Side-chain changes in a minibinder for a DUF2726 protein

The target is a DUF2726 domain-containing protein from Alphaproteobacteria.

Target sequence: MAQPHGVPDAADQLRTVERVNYGKQRLLRHQESQVFAAVEAAVQEAGLPWRVFAQVSLGEVLTCPDREGFSAINAKRVDFLIADAGFAPVAAIEYQGSGHHLGKAAARDAVKKEALRKAGIGYIEITHHDGPQDVRRAISRLAFTRTLTETGTERRATGG

Starting binder sequence: MAEALIALFESAISEFTSLIDNSDPGITDEELLEQLEEPFESILERFDASIGRYSPEERRRIFAAMRRFFREVRRSYIRSRRRR

Backbone model:
């Protein structure tokens, strides 16, 4: 009958869900969707075998044996994630839209940035001042760096 | 003309290979990548300034040249790492 300590009873959660209302929302706001499309286009133009994902939880792409370390990042998200053909993370991309930044927002961004850095995952910031060519430049730079340092599957030589 | 930008990438193969081959034997991967950043940024600036002028066909040829550049420089980089 009773659940273990600290674990919500699923029957209680169902009763709550039945009692309240839910609405749907867009996964990405308009400007974010434009950036997402630009990243996809840049990857495709460069012929890279990468995939782009939106709204990725860091708990899905980072591991940490220390409980406090994992708790620092497991509920945090990045706007976009680039993964290679094997679904290994290549880089995270954050869109920083037009508007205000509070100093506390900079501290929260630093946590994500440092965790990704330690894991060897790139970190790219795109702002509302950036256009498609800035995104293409960022992706080309990422590809250059990864091409030089990766020891993964080599591309087949083509006969021209 | 697309040929000029294609030639830029093709001539860059020799430039980057030389930079890698002539780097100090004790250089770390991070230090070498830092030395390659500026020359690569120069190529990207010229690419960005020009790419809007080209047709889809011309762009495909230019990107193919860029991918060939990545491949050849990677081969040189891997060879350099193995010797160190």

All structures and binding outcomes described here are computed predictions, not measurements.

The first candidate carries M66Q. Provided this change is present, the binder's hold on the target is predicted to tighten. Met66, on the binder's third helix, only grazes the target's Ala46 and Ser140, and glutamine does the same. An amide may suit the neighborhood of a serine hydroxyl, but the contacts show no clear reason for the gain. This candidate becomes the parent sequence.

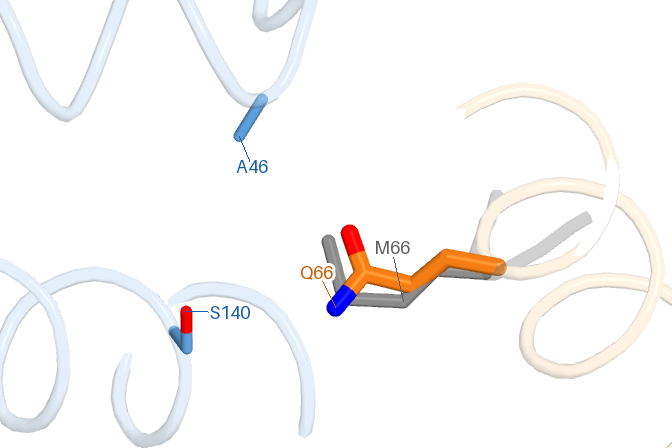
M66Q beside the target's Ala46 and Ser140, with the old side chain in gray, the new one in orange and target residues in blue. The close-ups each come from a single predicted structure, whose polar contacts are dashed; the discussion ignores those that don't recur across predictions.

Predicted affinity for the F40N/Q66M variant goes down sharply. In the parent sequence, Phe40 on the second helix lies against the target's Ser140, Arg141 and Phe144; the variant has no reliable placement on the target. Since Q66M only restores the methionine of the starting binder, which does dock, F40N is the likely cause. A small amide presumably cannot cover the surface that an aromatic ring does.

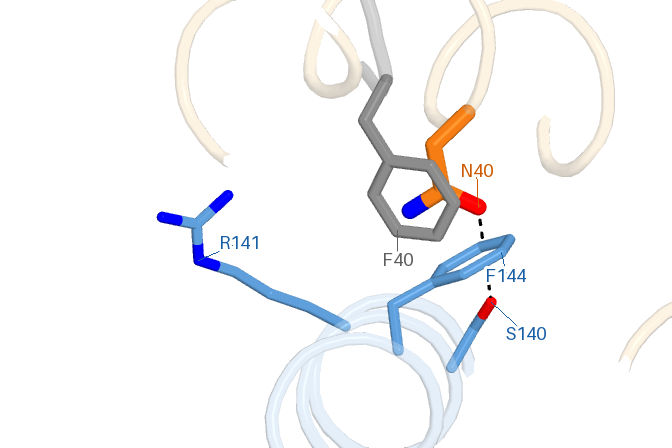
F40N with the target's Ser140, Arg141 and Phe144.

The L36A/E45K/V73H variant's modelled grip is far looser than before, and no dependable complex emerges. In the parent sequence, Leu36 rests on the target's Phe144, Val73 skims Phe144 and Leu148, and the binder's Glu45 brushes the target's Arg137. Shrinking one nonpolar side chain and making another polar could spoil the fit around Phe144, while lysine brings positive charge toward an arginine. Their separate effects are unknown.

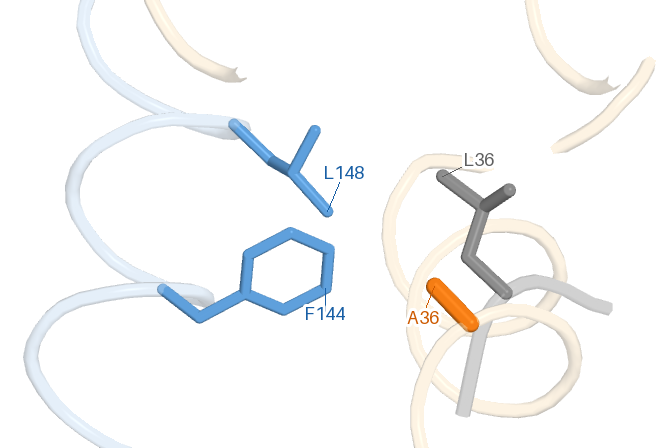
L36A with the target's Phe144 and Leu148.

The bottom line on R74W/Y77W is poorer predicted binding. On the third helix, Arg74 lies along the target's Thr147 and hydrogen-bonds to the backbone of Thr147 and Glu150. Trp74 still meets Thr147 and adds packing and a hydrogen bond with Thr151, but gives up both backbone bonds. Trp77 rests on the target's Leu148 just as Tyr77 does. The lost bonds may be the cost, since a rigid indole cannot reach backbone carbonyls as arginine does, although the second tryptophan may also contribute.

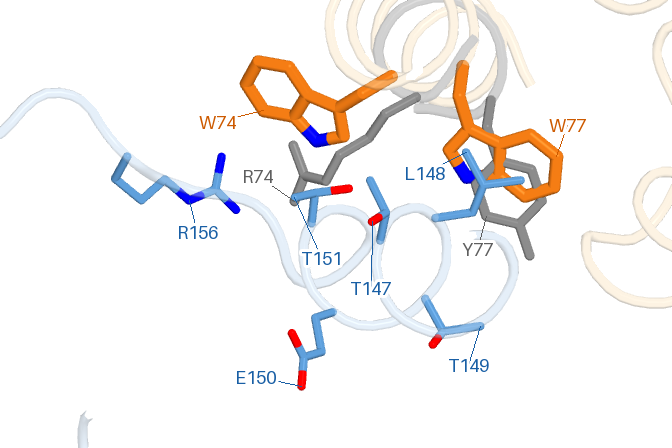
R74W/Y77W with target residues Thr147 through Thr151 and Arg156.

With L44S/F47W present, the binder's hold is expected to loosen. Leu44 spans the target's Arg137 and Ser140, whereas the shorter serine reaches only Arg137. Phe47 sits against the target's Arg136, which the bulkier tryptophan hardly meets. Both changes thin the contact made by the second helix, and either could account for the decline.

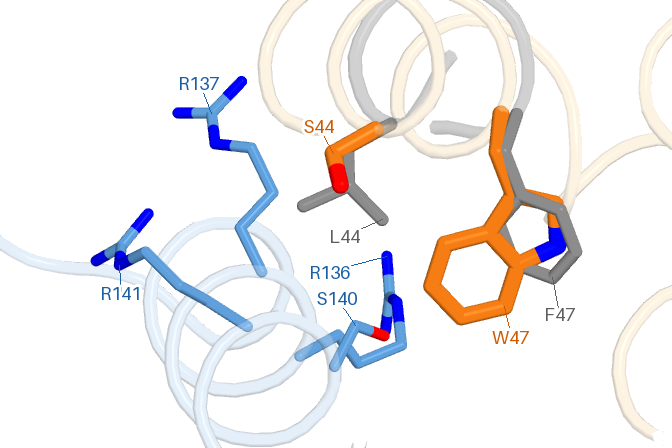
L44S/F47W with the target's Arg136, Arg137, Ser140 and Arg141.

Predicted affinity for the E45R variant stays about the same. The binder's Glu45 makes only glancing contact with the target's Arg137, and arginine here finds no lasting partner. Elsewhere, the binder's Glu41 loses its salt bridge to Arg137, and its Arg81 comes near the like-charged Arg155 of the target. Position 45 appears peripheral enough to tolerate a charge reversal. The parent sequence is kept.

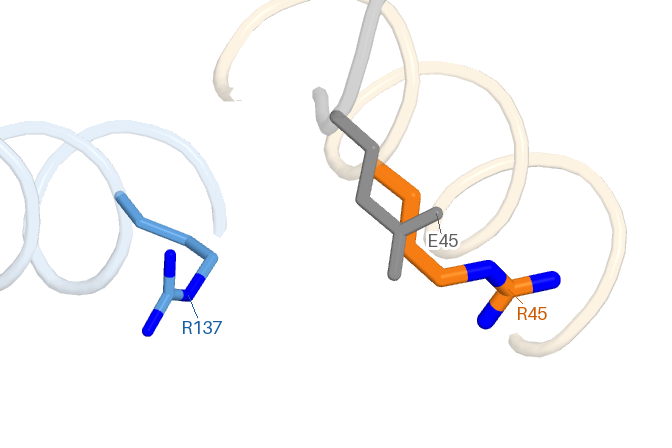
E45R beside the target's Arg137.

The D48E/F63R/Q66L variant's computed grip is much looser than before, with no credible binding arrangement. In the parent sequence, Asp48 forms a salt bridge with the target's Arg137, Phe63 covers the target's Glu45 and Ala46, and Gln66 lies at the edge of Ala46 and Ser140. Glutamate preserves the charge, so suspicion falls more on replacing the ring with a charged chain or the amide with a hydrocarbon, but neither is tested alone.

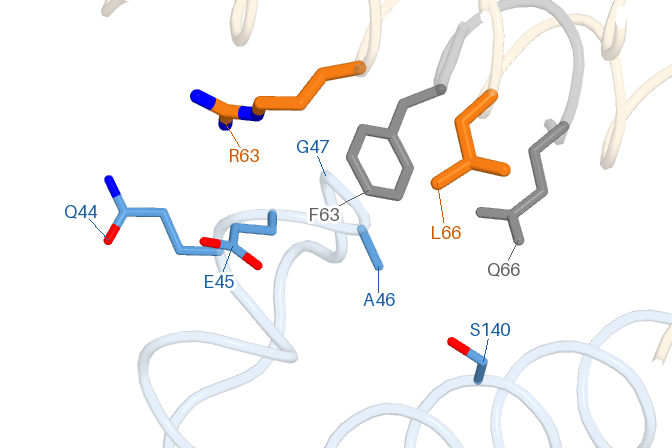
F63R/Q66L with target residues Gln44 through Gly47 and Ser140.

For L36F/R81K, the bottom line is that predicted binding is essentially unaffected. Phe36 keeps the leucine's contact with the target's Phe144 and extends to Leu148. Lys81 loses the faint contact that arginine has with the target's Leu148 and Thr151. The nonpolar patch seems to accept a larger residue at position 36, with no net benefit in this pairing, and the parent sequence stands.

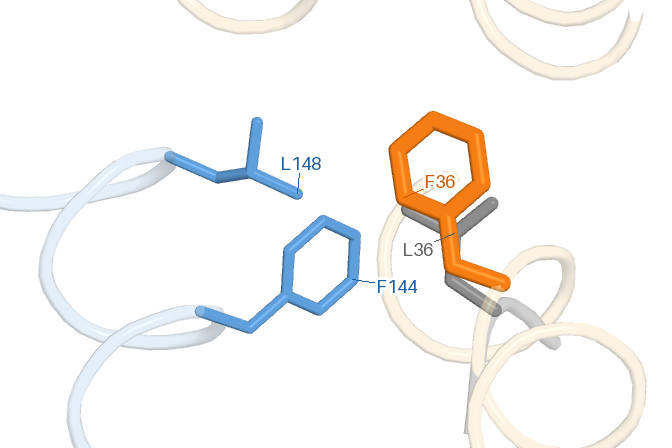
L36F with the target's Phe144 and Leu148.

Provided F70K is present, the modelled hold loosens drastically. Phe70, on the third helix, nestles against the target's Ala143, Phe144 and Thr147, and with lysine the binder no longer settles convincingly on the target. This single change shows how much the position matters. Lysine probably fails because it both removes a broad nonpolar face and puts a charge where there is no acidic partner.

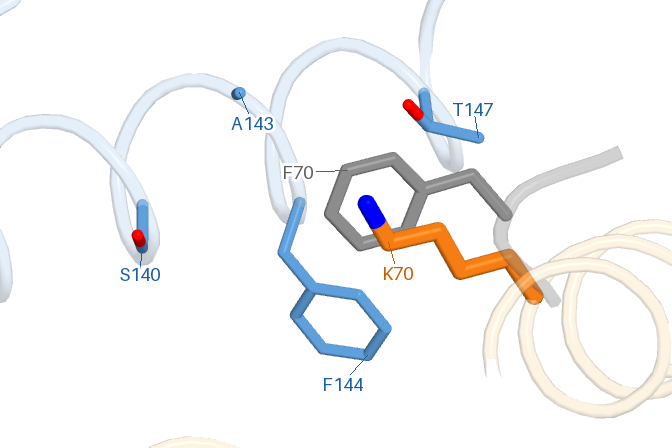
F70K with the target's Ser140, Ala143, Phe144 and Thr147.

Predicted affinity for the E41F/F69E variant falls steeply, and its placement becomes uncertain. In the parent sequence, Glu41 forms salt bridges with the target's Arg137 and Arg141, while Phe69 leans on the target's Phe144. The changes put a ring among charges and a charge against a ring, so either mismatch could be responsible.

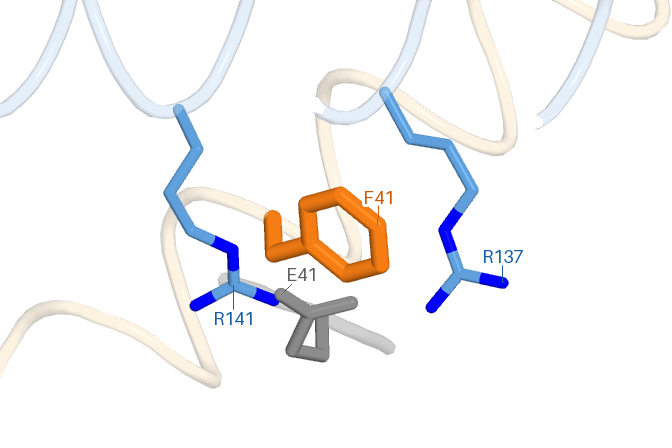
E41F with the target's Arg137 and Arg141.

The E41K/L44K/E45D variant's predicted grip is far looser than before, leaving no trustworthy complex. All three positions face the target's Arg137 in the parent sequence, with Glu41 also pairing with Arg141 and Leu44 also meeting Ser140. Aspartate at position 45 retains the negative charge, but the two lysines would be expected to repel this arginine-rich stretch.

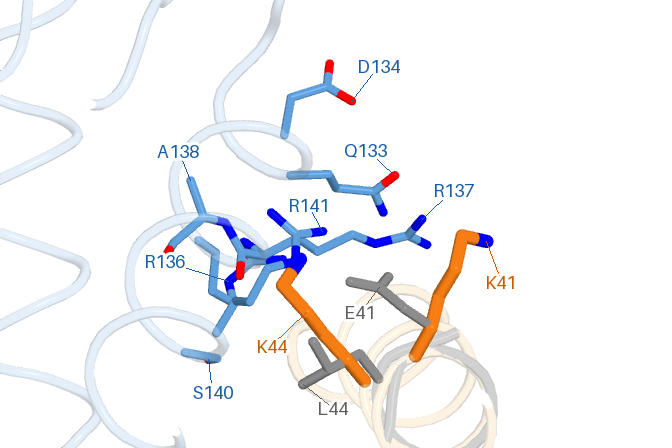
L44K/E41K laid onto the parent's pose, with target residues including Arg136, Arg137, Ser140 and Arg141.

The bottom line on L33Q/E41F/F63M is much poorer computed binding, again without a well-defined complex. Glutamine replaces a leucine that packs against the target's Leu148 and Thr149, phenylalanine removes the acid that pairs with Arg137 and Arg141, and methionine replaces the ring over the target's Glu45 and Ala46. Three separate areas of contact are disturbed, so the loss cannot be assigned to one.

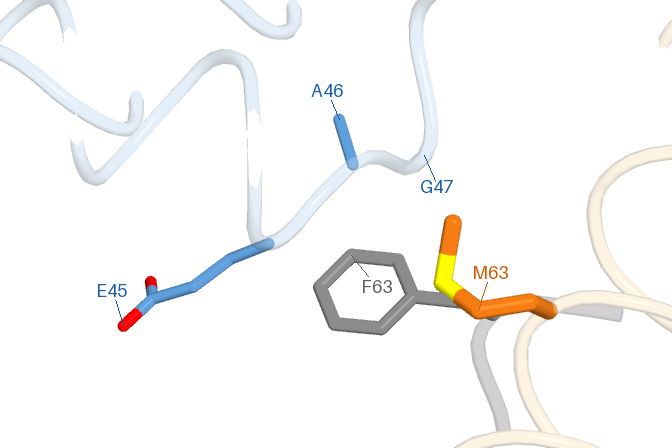
F63M with the target's Glu45, Ala46 and Gly47.

With E41W/R74W/R81Q present, the hold is predicted to loosen greatly, and no stable placement is found. The changes remove Glu41's salt bridges to the target's Arg137 and Arg141, Arg74's bonds to the backbone of Thr147 and Glu150, and Arg81's light contact with Leu148 and Thr151. An earlier candidate with Trp74 still docks, and position 81 tolerates lysine, which points toward the loss of Glu41 without proving it.

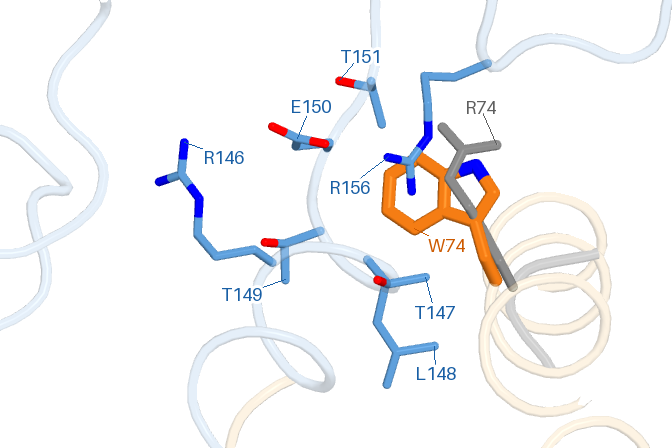
R74W laid onto the parent's pose, with target residues Arg146 through Thr151 and Arg156.

Predicted affinity for the F40Y/L44N variant goes up. Tyr40 keeps a ring against the target's Phe144 and hydrogen-bonds to Ser140, though the packing on Arg141 is lost. In place of leucine's nonpolar contacts, Asn44 hydrogen-bonds to Ser140 and to the backbone of Arg137. The binder's Asp48 also gains contact with the target's Gln133. Polar groups seem useful here when they reach partners: tyrosine adds one without sacrificing the ring, and asparagine at position 44 makes bonds that serine does not. The two changes share the credit, and both join M66Q in the parent sequence.

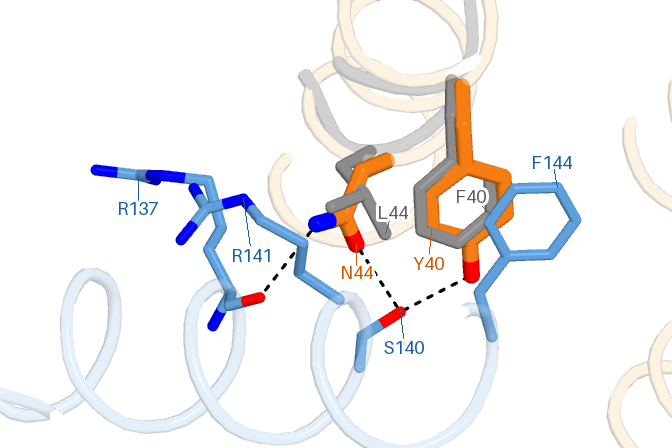
F40Y/L44N with the target's Arg137, Ser140, Arg141 and Phe144.

The M1G/D48S/R71L variant's modelled grip is far tighter than before. Neither methionine nor glycine at position 1 has steady contact with the target. Asp48 packs against the target's Gln133 and Arg137 and forms salt bridges with Arg136 and Arg137, whereas Ser48 simply rests on Arg137. Leu71 lightly touches the target's Thr147 and Ala157, where arginine has no lasting contact, and the binder's Phe47 regains its packing on Arg136. The smaller serine may let the second helix seat better, but the contacts do not readily explain so large a gain, and no change is isolated. All three are carried forward.

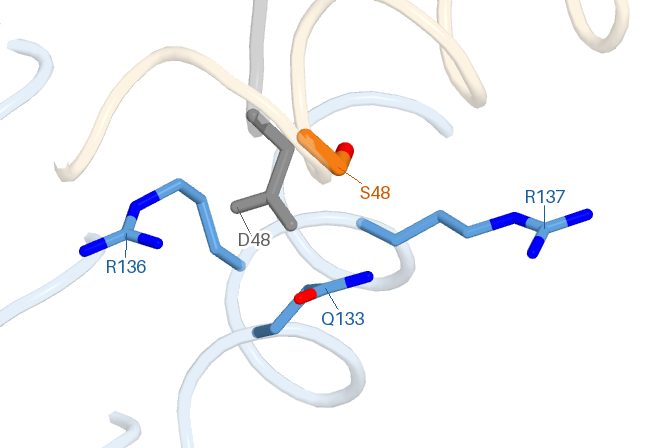
D48S with the target's Gln133, Arg136 and Arg137.

This last candidate, M1G/F40Y/L44N/D48S/M66Q/R71L relative to the start, is the best overall, with a confidently modelled interface and far better predicted binding than the starting binder.

Final binder sequence: GAEALIALFESAISEFTSLIDNSDPGITDEELLEQLEEPYESINERFSASIGRYSPEERRRIFAAQRRFFLEVRRSYIRSRRRR

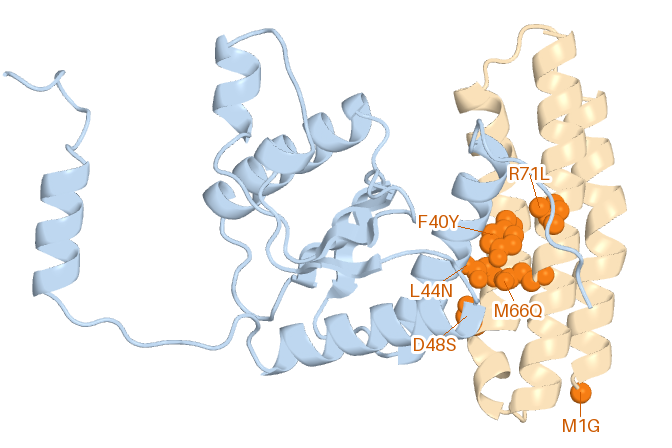
The final complex, with the target in pale blue, the binder in pale orange and side chains that differ from the start as orange spheres.

The predictions favor a binder that surrounds the target's Phe144 and Leu148 with nonpolar side chains. Aromatic rings at binder positions 40 and 70 have the clearest support, and in the final model they are joined by Phe16, Leu33, Phe69, Val73 and Tyr77. Beside this patch, the target's Ser140 accepts neutral hydrogen-bonding partners, with Tyr40, Asn44 and Gln66 all reaching it in the final complex.

Further out, the models favor glutamate at binder position 41 for the target's Arg137 and Arg141, phenylalanine at 47 against Arg136, phenylalanine at 63 over the target's Glu45 and Ala46, and arginine at 74 for the backbone of Thr147 and Glu150, although these preferences rest on combined changes. Not every salt bridge is needed, since position 48 does well as serine, and positions 45 and 81 appear to allow some variety. The predictions argue against putting charges or small polar groups in place of the central rings, directing lysines at the target's arginines, and adding tryptophan bulk at the expense of existing contacts.